# Fitting an antibody to a LigB-like protein

How can an antibody grip a surface that offers so few large side chains? This site on a LigB-like protein from Leptospira interrogans combined an alanine-rich N-terminal stretch, a glycine-containing loop, a hydrophobic patch and a polar rim. Small residues leave backbone accessible for hydrogen bonding but provide little to bury.

Target sequence: MPAALVSISVSPTNSTVAKGLQENFKATGIFTDNSNSDITDQVTWDSSNTDILSISNASDSHGLASTLNQGNVKVTASIGGIQGSTDFKVTQALEHHHHHH

Starting antibody Fv: VH: EVKLVESGGGLVQPGGSLKLSCATSGFPVNDYSMYWVRQNSEKRLEWVAFIGAGEEKIFYADIVKGRFTISRDNAKNTLYLQMSRLKSEDTAMYYCTRAQYYLNSRGRLSAITDDWGQGTLVTVSA VL: DIQMTQTTSSLSASLGDRVTISCRASQDVGGNLNWYQQKPDGTVKLLIFYTSDLHSGVPSRFSGSGSGTDYSLTISNLEQEDIATYFCQQNFNYPPTFGGGTKLEIL

Folding the sequences together gives this model.
Amino acid sequence: MPAALVSISVSPTNSTVAKGLQENFKATGIFTDNSNSDITDQVTWDSSNTDILSISNASDSHGLASTLNQGNVKVTASIGGIQGSTDFKVTQALEHHHHHH
Amino acid sequence: EVKLVESGGGLVQPGGSLKLSCATSGFPVNDYSMYWVRQNSEKRLEWVAFIGAGEEKIFYADIVKGRFTISRDNAKNTLYLQMSRLKSEDTAMYYCTRAQYYLNSRGRLSAITDDWGQGTLVTVSA
Amino acid sequence: DIQMTQTTSSLSASLGDRVTISCRASQDVGGNLNWYQQKPDGTVKLLIFYTSDLHSGVPSRFSGSGSGTDYSLTISNLEQEDIATYFCQQNFNYPPTFGGGTKLEIL
Repeated sequence: MPAALVSISVSPTNSTVAKGLQENFKATGIFTDNSNSDITDQVTWDSSNTDILSISNASDSHGLASTLNQGNVKVTASIGGIQGSTDFKVTQALEHHHHHH
Repeated sequence: EVKLVESGGGLVQPGGSLKLSCATSGFPVNDYSMYWVRQNSEKRLEWVAFIGAGEEKIFYADIVKGRFTISRDNAKNTLYLQMSRLKSEDTAMYYCTRAQYYLNSRGRLSAITDDWGQGTLVTVSA
Repeated sequence: DIQMTQTTSSLSASLGDRVTISCRASQDVGGNLNWYQQKPDGTVKLLIFYTSDLHSGVPSRFSGSGSGTDYSLTISNLEQEDIATYFCQQNFNYPPTFGGGTKLEIL
């Protein structure tokens, strides 16, 4: 029997990133023979709140996320009704070492 | 082993309704994308309705939108097609199919409907 | 929708023959072209997916080829069990669509 896709694992899981930074998400397909394959560029990426996090489906940047505002979102990778997801948190922007003197 | 058995077909007048069932075994129906496909008297095969794994996506052929509803009952491991406002052109053998995603020889996913039931006949006639 | 055309609706051949069944898509389907066999009793089986990949359990006398809009199924060394109707199907874009079928009869 050829190996069929069973589930999708999204990584990194439960990650926290400061506003203004990016995250590269990866989708790993898990198949009936327990093999894995990187399917990041074959799934559709979705963010539960695009005001907090945008995520790319462009041909050169599948799974590339940009942090836009503080909050929590769910990141989902799907193909044909099979999906995997993870929670993701955007925190306040990092301060650079800037002094008012 | 994987089995799909359709039922609920029959003779109905135009404007009538039928509910088709597809009893499945050998797999959890919620874990797979499922289709209804129909074959008319001229042997043409036509996709009718799709429900994705985990019920996240539902799509219909344009010609049945608003008249047909695909659903499933995970406890009964059964897929359904509720048909209403039936027309003569809906006369066909209706198959339920299970779809899977396979890795092809080029390392890409291919969507394949590789498990089909035996079909149930729907005849819409005055 | 992408239209799939099988211009030959019926084909007769002898046991041991080699036959080729053609399928044309109304637009490029990127090799996402499958072949199904429907036996006279109505049973439908997948033969080939993604142009040329043989499905599990399918005899090696079946082969597929093509690209772009033009695809074919070849059956070598015809056997009695190959009496069936053969359908191509694209799954490149929704909705997936089928050709009209080619009925193969053995003389």

Numbering runs sequentially along each chain. All structures and effects on binding described here came from computation, and none was measured. Each step modified the template, meaning the best design so far, and was compared with it.

Initially, the heavy-chain CDR-H3 loop made most contacts, reaching target residues P2 to L5, F31, I39, D41, Q42, I79 and G80. CDR-H1 and CDR-H2 met the target's glycines, and light-chain CDR-L2 covered its N-terminus.

## Step 1: heavy-chain S to G at position 33, G to R at 52, Y to H at 102

Predicted binding was sharply reduced, and no reliable complex emerged. Heavy-chain S33 had hydrogen-bonded to the backbone of target G80, while Y102 had covered target P2, A3 and A4. Losing a hydroxyl, shrinking the ring or crowding CDR-H2 with arginine could each have contributed.

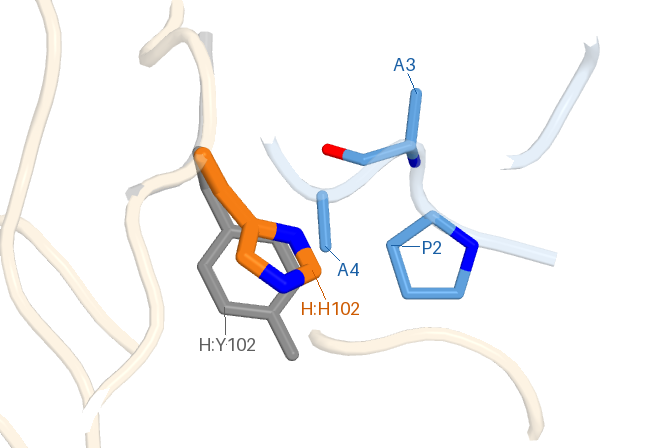
Heavy-chain Y to H at position 102 beside target P2, A3 and A4, with the old side chain gray, the new orange and target residues blue. Each close-up shows one of several predicted models, with close polar atoms joined by dashes; only those that persist from model to model count as bonds in the text.

## Step 2: heavy-chain Y to F at position 102, L to P at 103, G to D at 107

This variant underperformed badly in silico, leaving its placement uncertain. Heavy-chain L103 had rested against target F31. Proline restricts the backbone and aspartate lacks glycine's flexibility, so CDR-H3 may have changed shape; the lost tyrosine hydroxyl could not be judged separately.

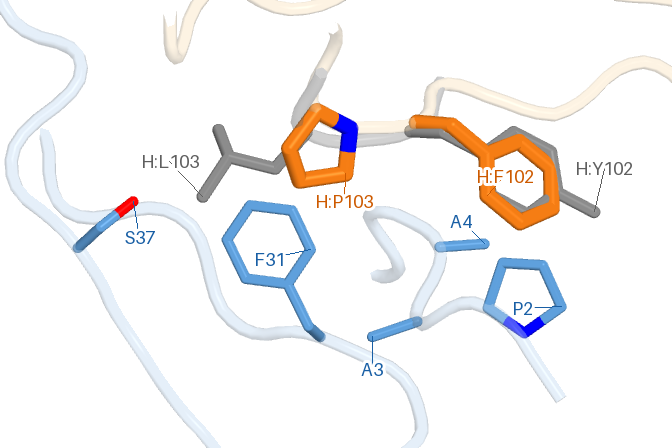
Heavy-chain Y to F at position 102 and L to P at 103, with target P2, A3, A4, F31 and S37.

## Step 3: heavy-chain S to T at position 33, A to D at 53, Y to T at 101, Y to G at 102

A much weaker binder was expected, and no dependable pose was found. Heavy-chain Y101 had lain against target L5, I79 and G80, pairing its backbone with L5. Removing both tyrosine rings probably sacrificed considerable buried surface, while position 53 acquired a charge where alanine had met target G81.

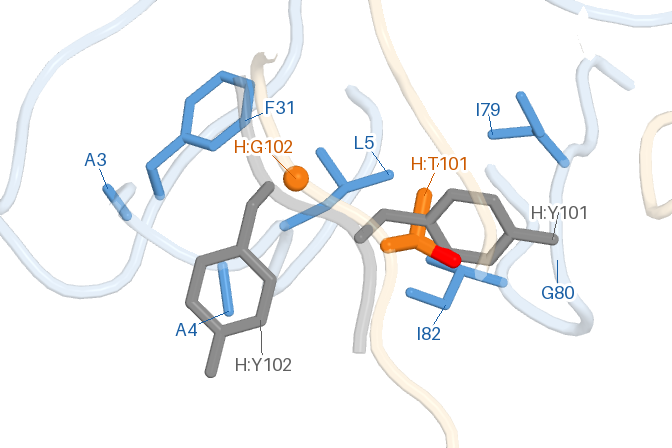
Heavy-chain Y to T at position 101 and Y to G at 102, near target A3, A4, L5, F31 and I79.

## Step 4: heavy-chain R to S at position 108, L to A at 109; light-chain S to D at 56

The modelled interaction got weaker. Heavy-chain S108 lost arginine's salt bridge to target D41. A109 retained a backbone hydrogen bond to target Q42 but gave up leucine's packing against F31, I39, Q42 and I79. New hydrogen bonds, including light-chain D56 to the backbone of target M1, apparently failed to compensate.

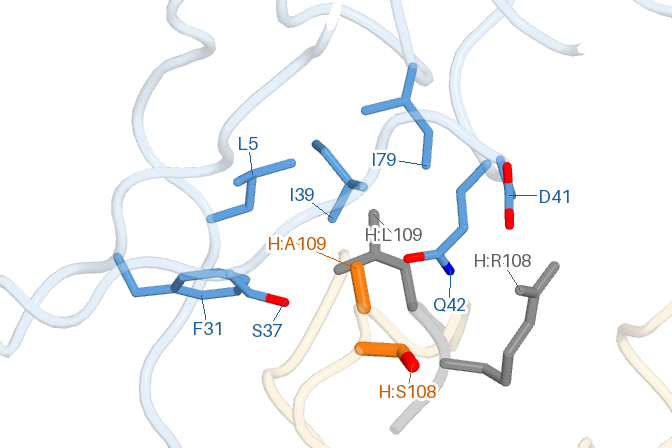
Heavy-chain R to S at position 108 and L to A at 109, with target F31, I39, D41, Q42 and I79.

## Step 5: heavy-chain R to P at position 108, L to D at 109; light-chain S to G at 56

These replacements were predicted to be severely damaging, and the complex could not be modelled reliably. Proline could not supply the salt bridge to target D41, and aspartate would face a hydrophobic patch, where shedding water is costly.

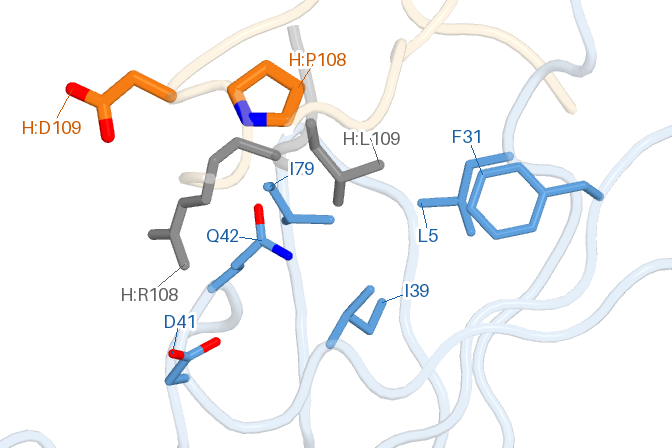
Heavy-chain R to P at position 108 and L to D at 109, laid onto the earlier pose beside target F31, I39, D41 and I79.

## Step 6: heavy-chain Q to V at position 100, R to T at 108; light-chain S to F at 56

The design underperformed in silico. Heavy-chain V100 gained packing against target A4, and light-chain F56 covered target M1 and P2 as serine had. Heavy-chain T108 still met target Q42 but lacked the salt bridge to D41, a plausible cause of the decline.

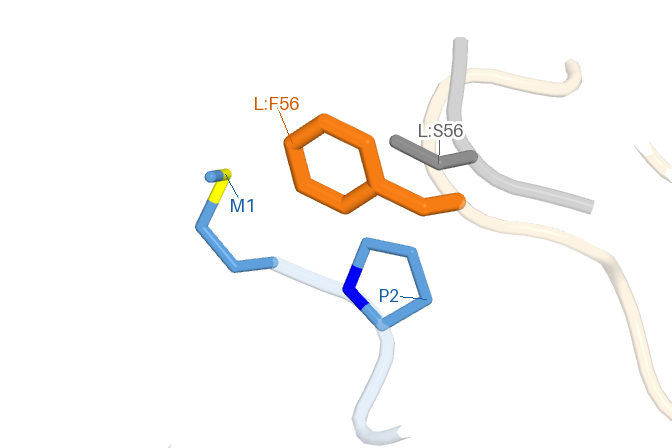
Light-chain S to F at position 56, beside target M1 and P2.

## Step 7: heavy-chain D to L at position 31, Y to H at 32, L to F at 103; light-chain S to M at 56

Predicted binding improved, and this design became the template. Heavy-chain F103 reached beyond target F31 to S37 and I39, while G107 and R108 gained hydrogen bonds to target Q42 and D41, respectively. In CDR-H1, L31 grazed target V6 and H32 made no lasting contact. Light-chain M56 packed against target M1 alone. Broader packing may have helped, but no replacement was isolated.

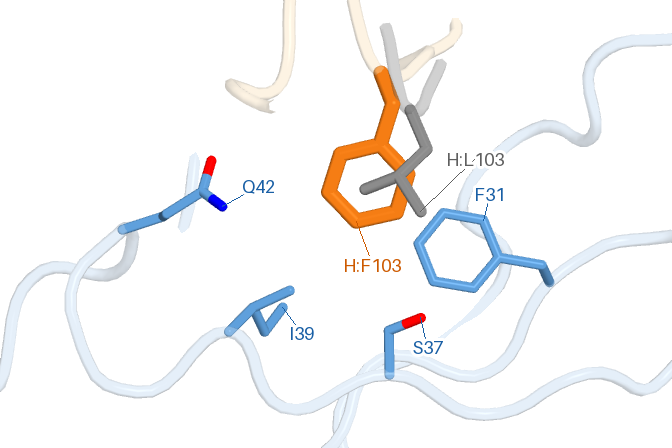
Heavy-chain L to F at position 103, with target F31, S37, I39 and Q42.

## Step 8: heavy-chain G to P at position 52, Y to S at 102, R to Y at 108

This variant was expected to be a weaker binder. Heavy-chain S102 exchanged the ring's broad packing for a hydrogen bond to the backbone of target A3, and Y108 lost the bonds to target D41. Extra CDR-H2 packing, including P52 against target G81, seemed insufficient to offset this.

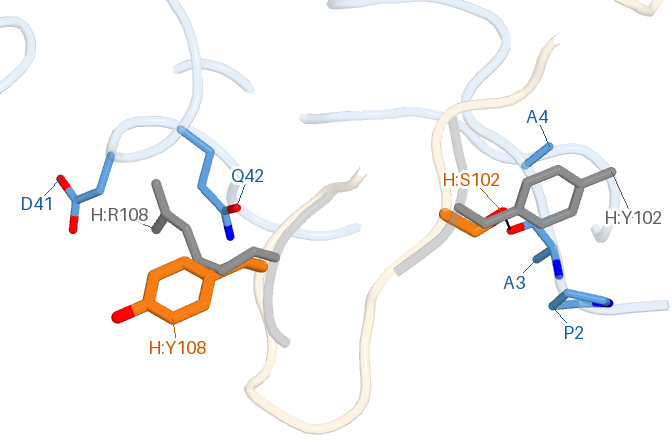
Heavy-chain Y to S at position 102 and R to Y at 108, with target P2, A3, A4, D41 and Q42.

## Step 9: heavy-chain F to P at position 50, Y to M at 101, F to L at 103

Predicted binding was reduced. Heavy-chain P50 lost phenylalanine's contact with target G81, and M101 kept the backbone pairing with target L5 but no longer reached I82. L103 gave up target S37 and I39 while gaining a backbone hydrogen bond to A3. Any of the lost rings could have mattered.

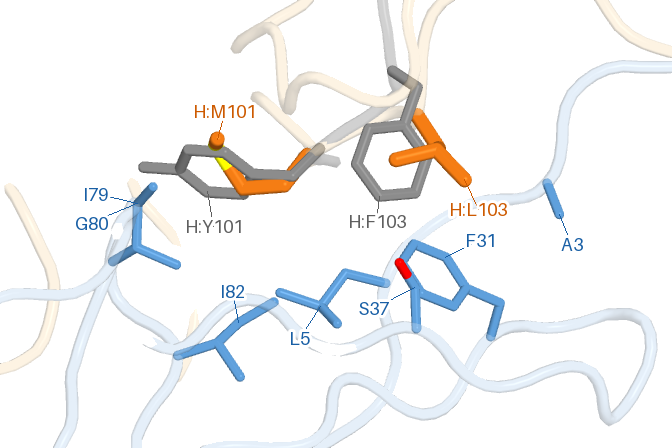
Heavy-chain Y to M at position 101 and F to L at 103, with target A3, L5, F31, S37 and I82.

## Step 10: heavy-chain S to D at position 33, Q to L at 100, F to L at 103

The modelled interaction got stronger, making this the new template. Where serine had only brushed the target's glycine loop, heavy-chain D33 packed against G81 and hydrogen-bonded to its backbone, presumably at an exposed amide. L100 lost contact with target A4, and L103 again paired with target A3. Leucine's return here suggested that step 9 had suffered more from its other replacements.

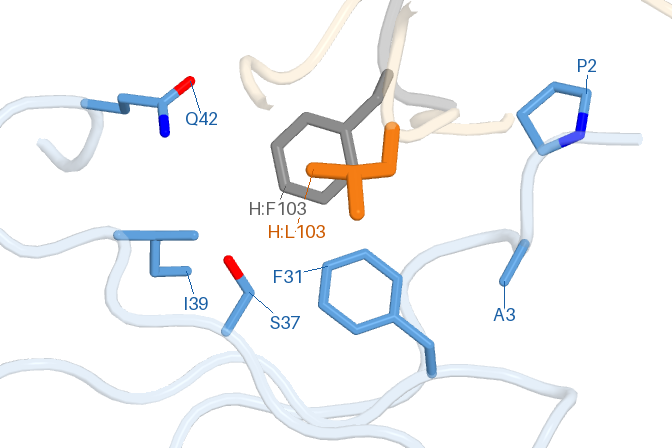
Heavy-chain F to L at position 103, near target A3, F31, S37 and I39.

## Step 11: heavy-chain V to I at position 29, A to G at 53, Y to G at 102

Predicted binding fell steeply. Heavy-chain positions 29 and 53 had little or no target contact before or after. G102, however, lost tyrosine's packing against target P2 and A4, and neighbouring L103 lost its backbone bond to target A3. The ring may therefore have both covered the target and steadied CDR-H3.

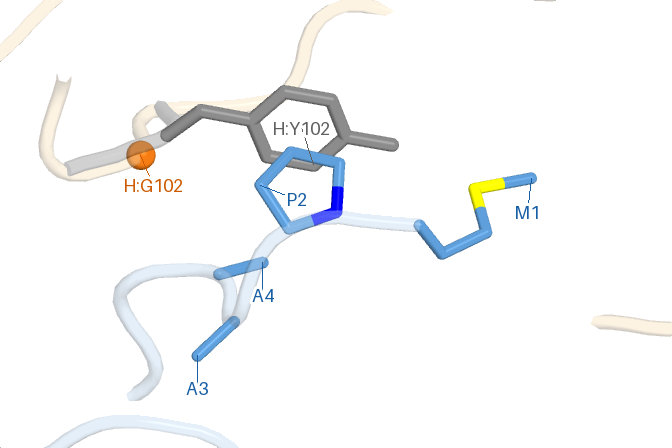
Heavy-chain Y to G at position 102, with target M1, P2, A3 and A4.

## Step 12: heavy-chain E to D at position 55; light-chain H to D at 55, N to D at 91

This design outperformed the template in silico and replaced it. Light-chain D55 just reached target P2, while heavy-chain D55 in CDR-H2 and light-chain D91 in CDR-L3 made no persistent contact. Heavy-chain Y102 gained target M1, but L109 lost target L5. These small shifts did not clearly explain the gain.

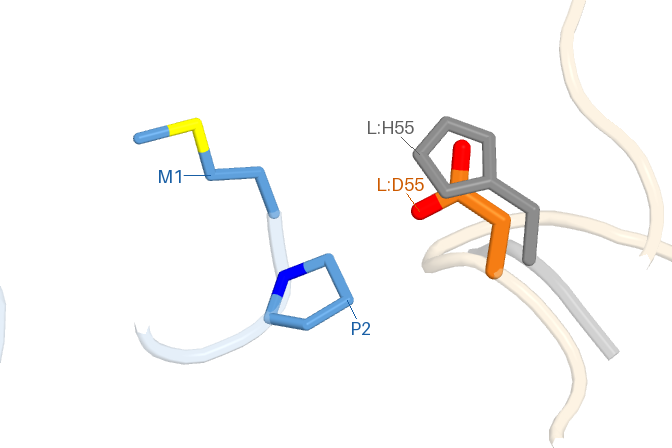
Light-chain H to D at position 55, beside target M1 and P2.

## Step 13: heavy-chain D to W at position 33, K to S at 57, R to H at 108, L to I at 109

The combination was predicted to be highly damaging and yielded no trustworthy pose. It removed the heavy-chain side chains bonded to target G81 (D33), S78 and G80 (K57, in CDR-H2), and D41 (R108). With so many polar anchors altered, isoleucine's fit in the hydrophobic patch remained unknown.

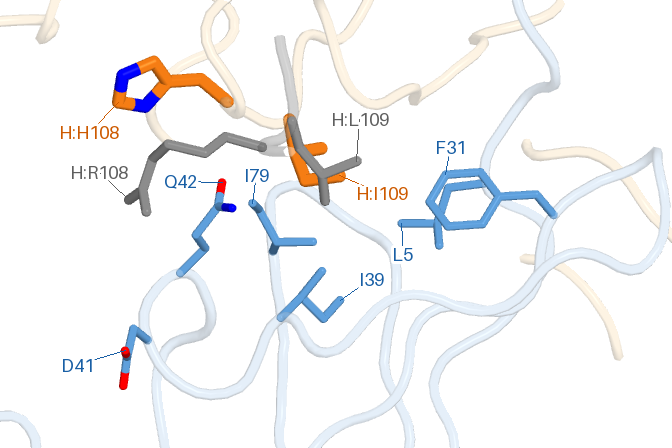
Heavy-chain R to H at position 108 and L to I at 109, with target F31, I39, D41, Q42 and I79.

## Step 14: heavy-chain D to T at position 33, Y to E at 101, L to Q at 109

A far weaker binder was expected, with no convincing bound arrangement. Heavy-chain Y101 and L109 had both packed against target I79 and its nonpolar neighbours. Glutamate and glutamine probably suited that surface poorly, and threonine may have forfeited the bond to target G81.

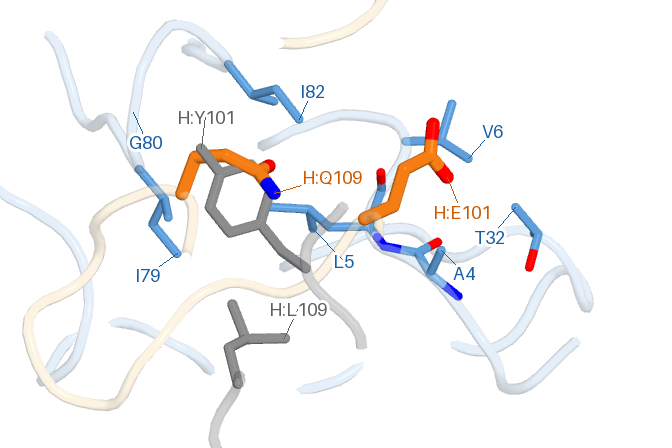
Heavy-chain Y to E at position 101 and L to Q at 109, laid onto the earlier pose near target L5, I79 and I82.

## Step 15: heavy-chain D to Q at position 33, R to T at 108; light-chain D to W at 55

The modelled interaction got much weaker. Heavy-chain Q33 packed against target G80 without aspartate's bond to G81, and T108 lost the salt bridge. Heavy-chain E56 and K57 also lost their hydrogen bonds to target Q83, S78 and G80. Light-chain W55 packed against target P2, apparently poor compensation for those polar contacts.

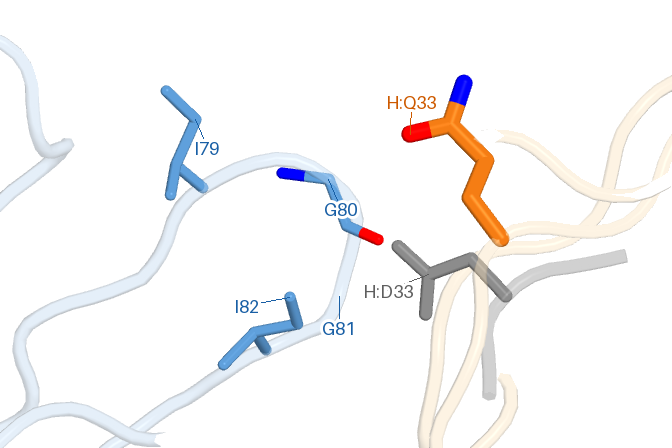
Heavy-chain D to Q at position 33, with target I79, G80, G81 and I82.

## Step 16: heavy-chain A to I at position 53, L to H at 103, G to K at 107

Predicted binding was essentially unchanged, so the template stayed. Heavy-chain H103 preserved leucine's contacts and added hydrogen bonds to target S35 and S37. The K107 backbone also bonded to S37, while I53 only skimmed the target. Losses elsewhere, including the heavy-chain E56 bond to target Q83, may have cancelled these gains.

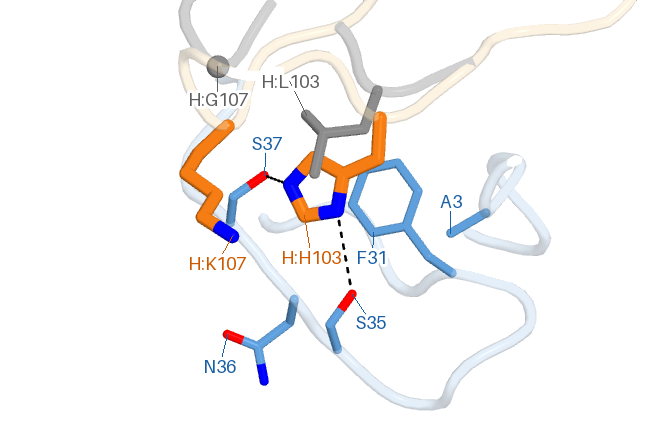
Heavy-chain L to H at position 103 and G to K at 107, with target A3, F31, S35, N36 and S37.

## What this target wanted from a binder

The best design came from step 12 and carried the replacements of steps 7, 10 and 12, with heavy-chain position 103 restored to leucine. It had a confidently modelled interface and was expected to be a much stronger binder than the starting antibody.

Final design: VH: EVKLVESGGGLVQPGGSLKLSCATSGFPVNLHDMYWVRQNSEKRLEWVAFIGAGDEKIFYADIVKGRFTISRDNAKNTLYLQMSRLKSEDTAMYYCTRALYYLNSRGRLSAITDDWGQGTLVTVSA VL: DIQMTQTTSSLSASLGDRVTISCRASQDVGGNLNWYQQKPDGTVKLLIFYTSDLDMGVPSRFSGSGSGTDYSLTISNLEQEDIATYFCQQDFNYPPTFGGGTKLEIL

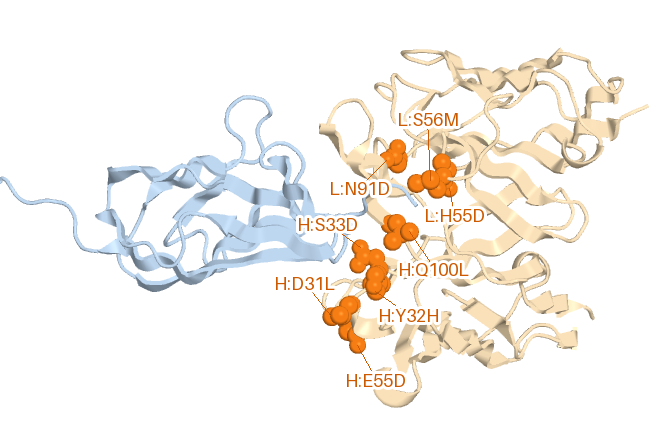
The final complex, with the target pale blue, the binder pale orange and side chains differing from the start as orange spheres.

Replacements always came in groups, so preferences at individual positions remained inferences. The predictions favored a largely hydrophobic heavy-chain CDR-H3: Y101 against target L5, I79 and I82, Y102 across the target's N-terminus, and L109 against target F31, I39 and I79. Heavy-chain position 103 was more permissive, accommodating leucine, phenylalanine or histidine beside target F31. Light-chain F49, in the framework, and M56 supplied nonpolar cover for target P2 and M1.

Around this core, the predictions favored matched polar partners on the heavy chain: positively charged R108 for target D41, short, acidic D33 for the backbone of target G81, and E56 and K57 for target Q83, S78 and G80. They disfavored designs that gave up the salt bridge, replaced either CDR-H3 tyrosine at 101 or 102, put small or polar side chains at heavy-chain 109, or introduced proline into that loop.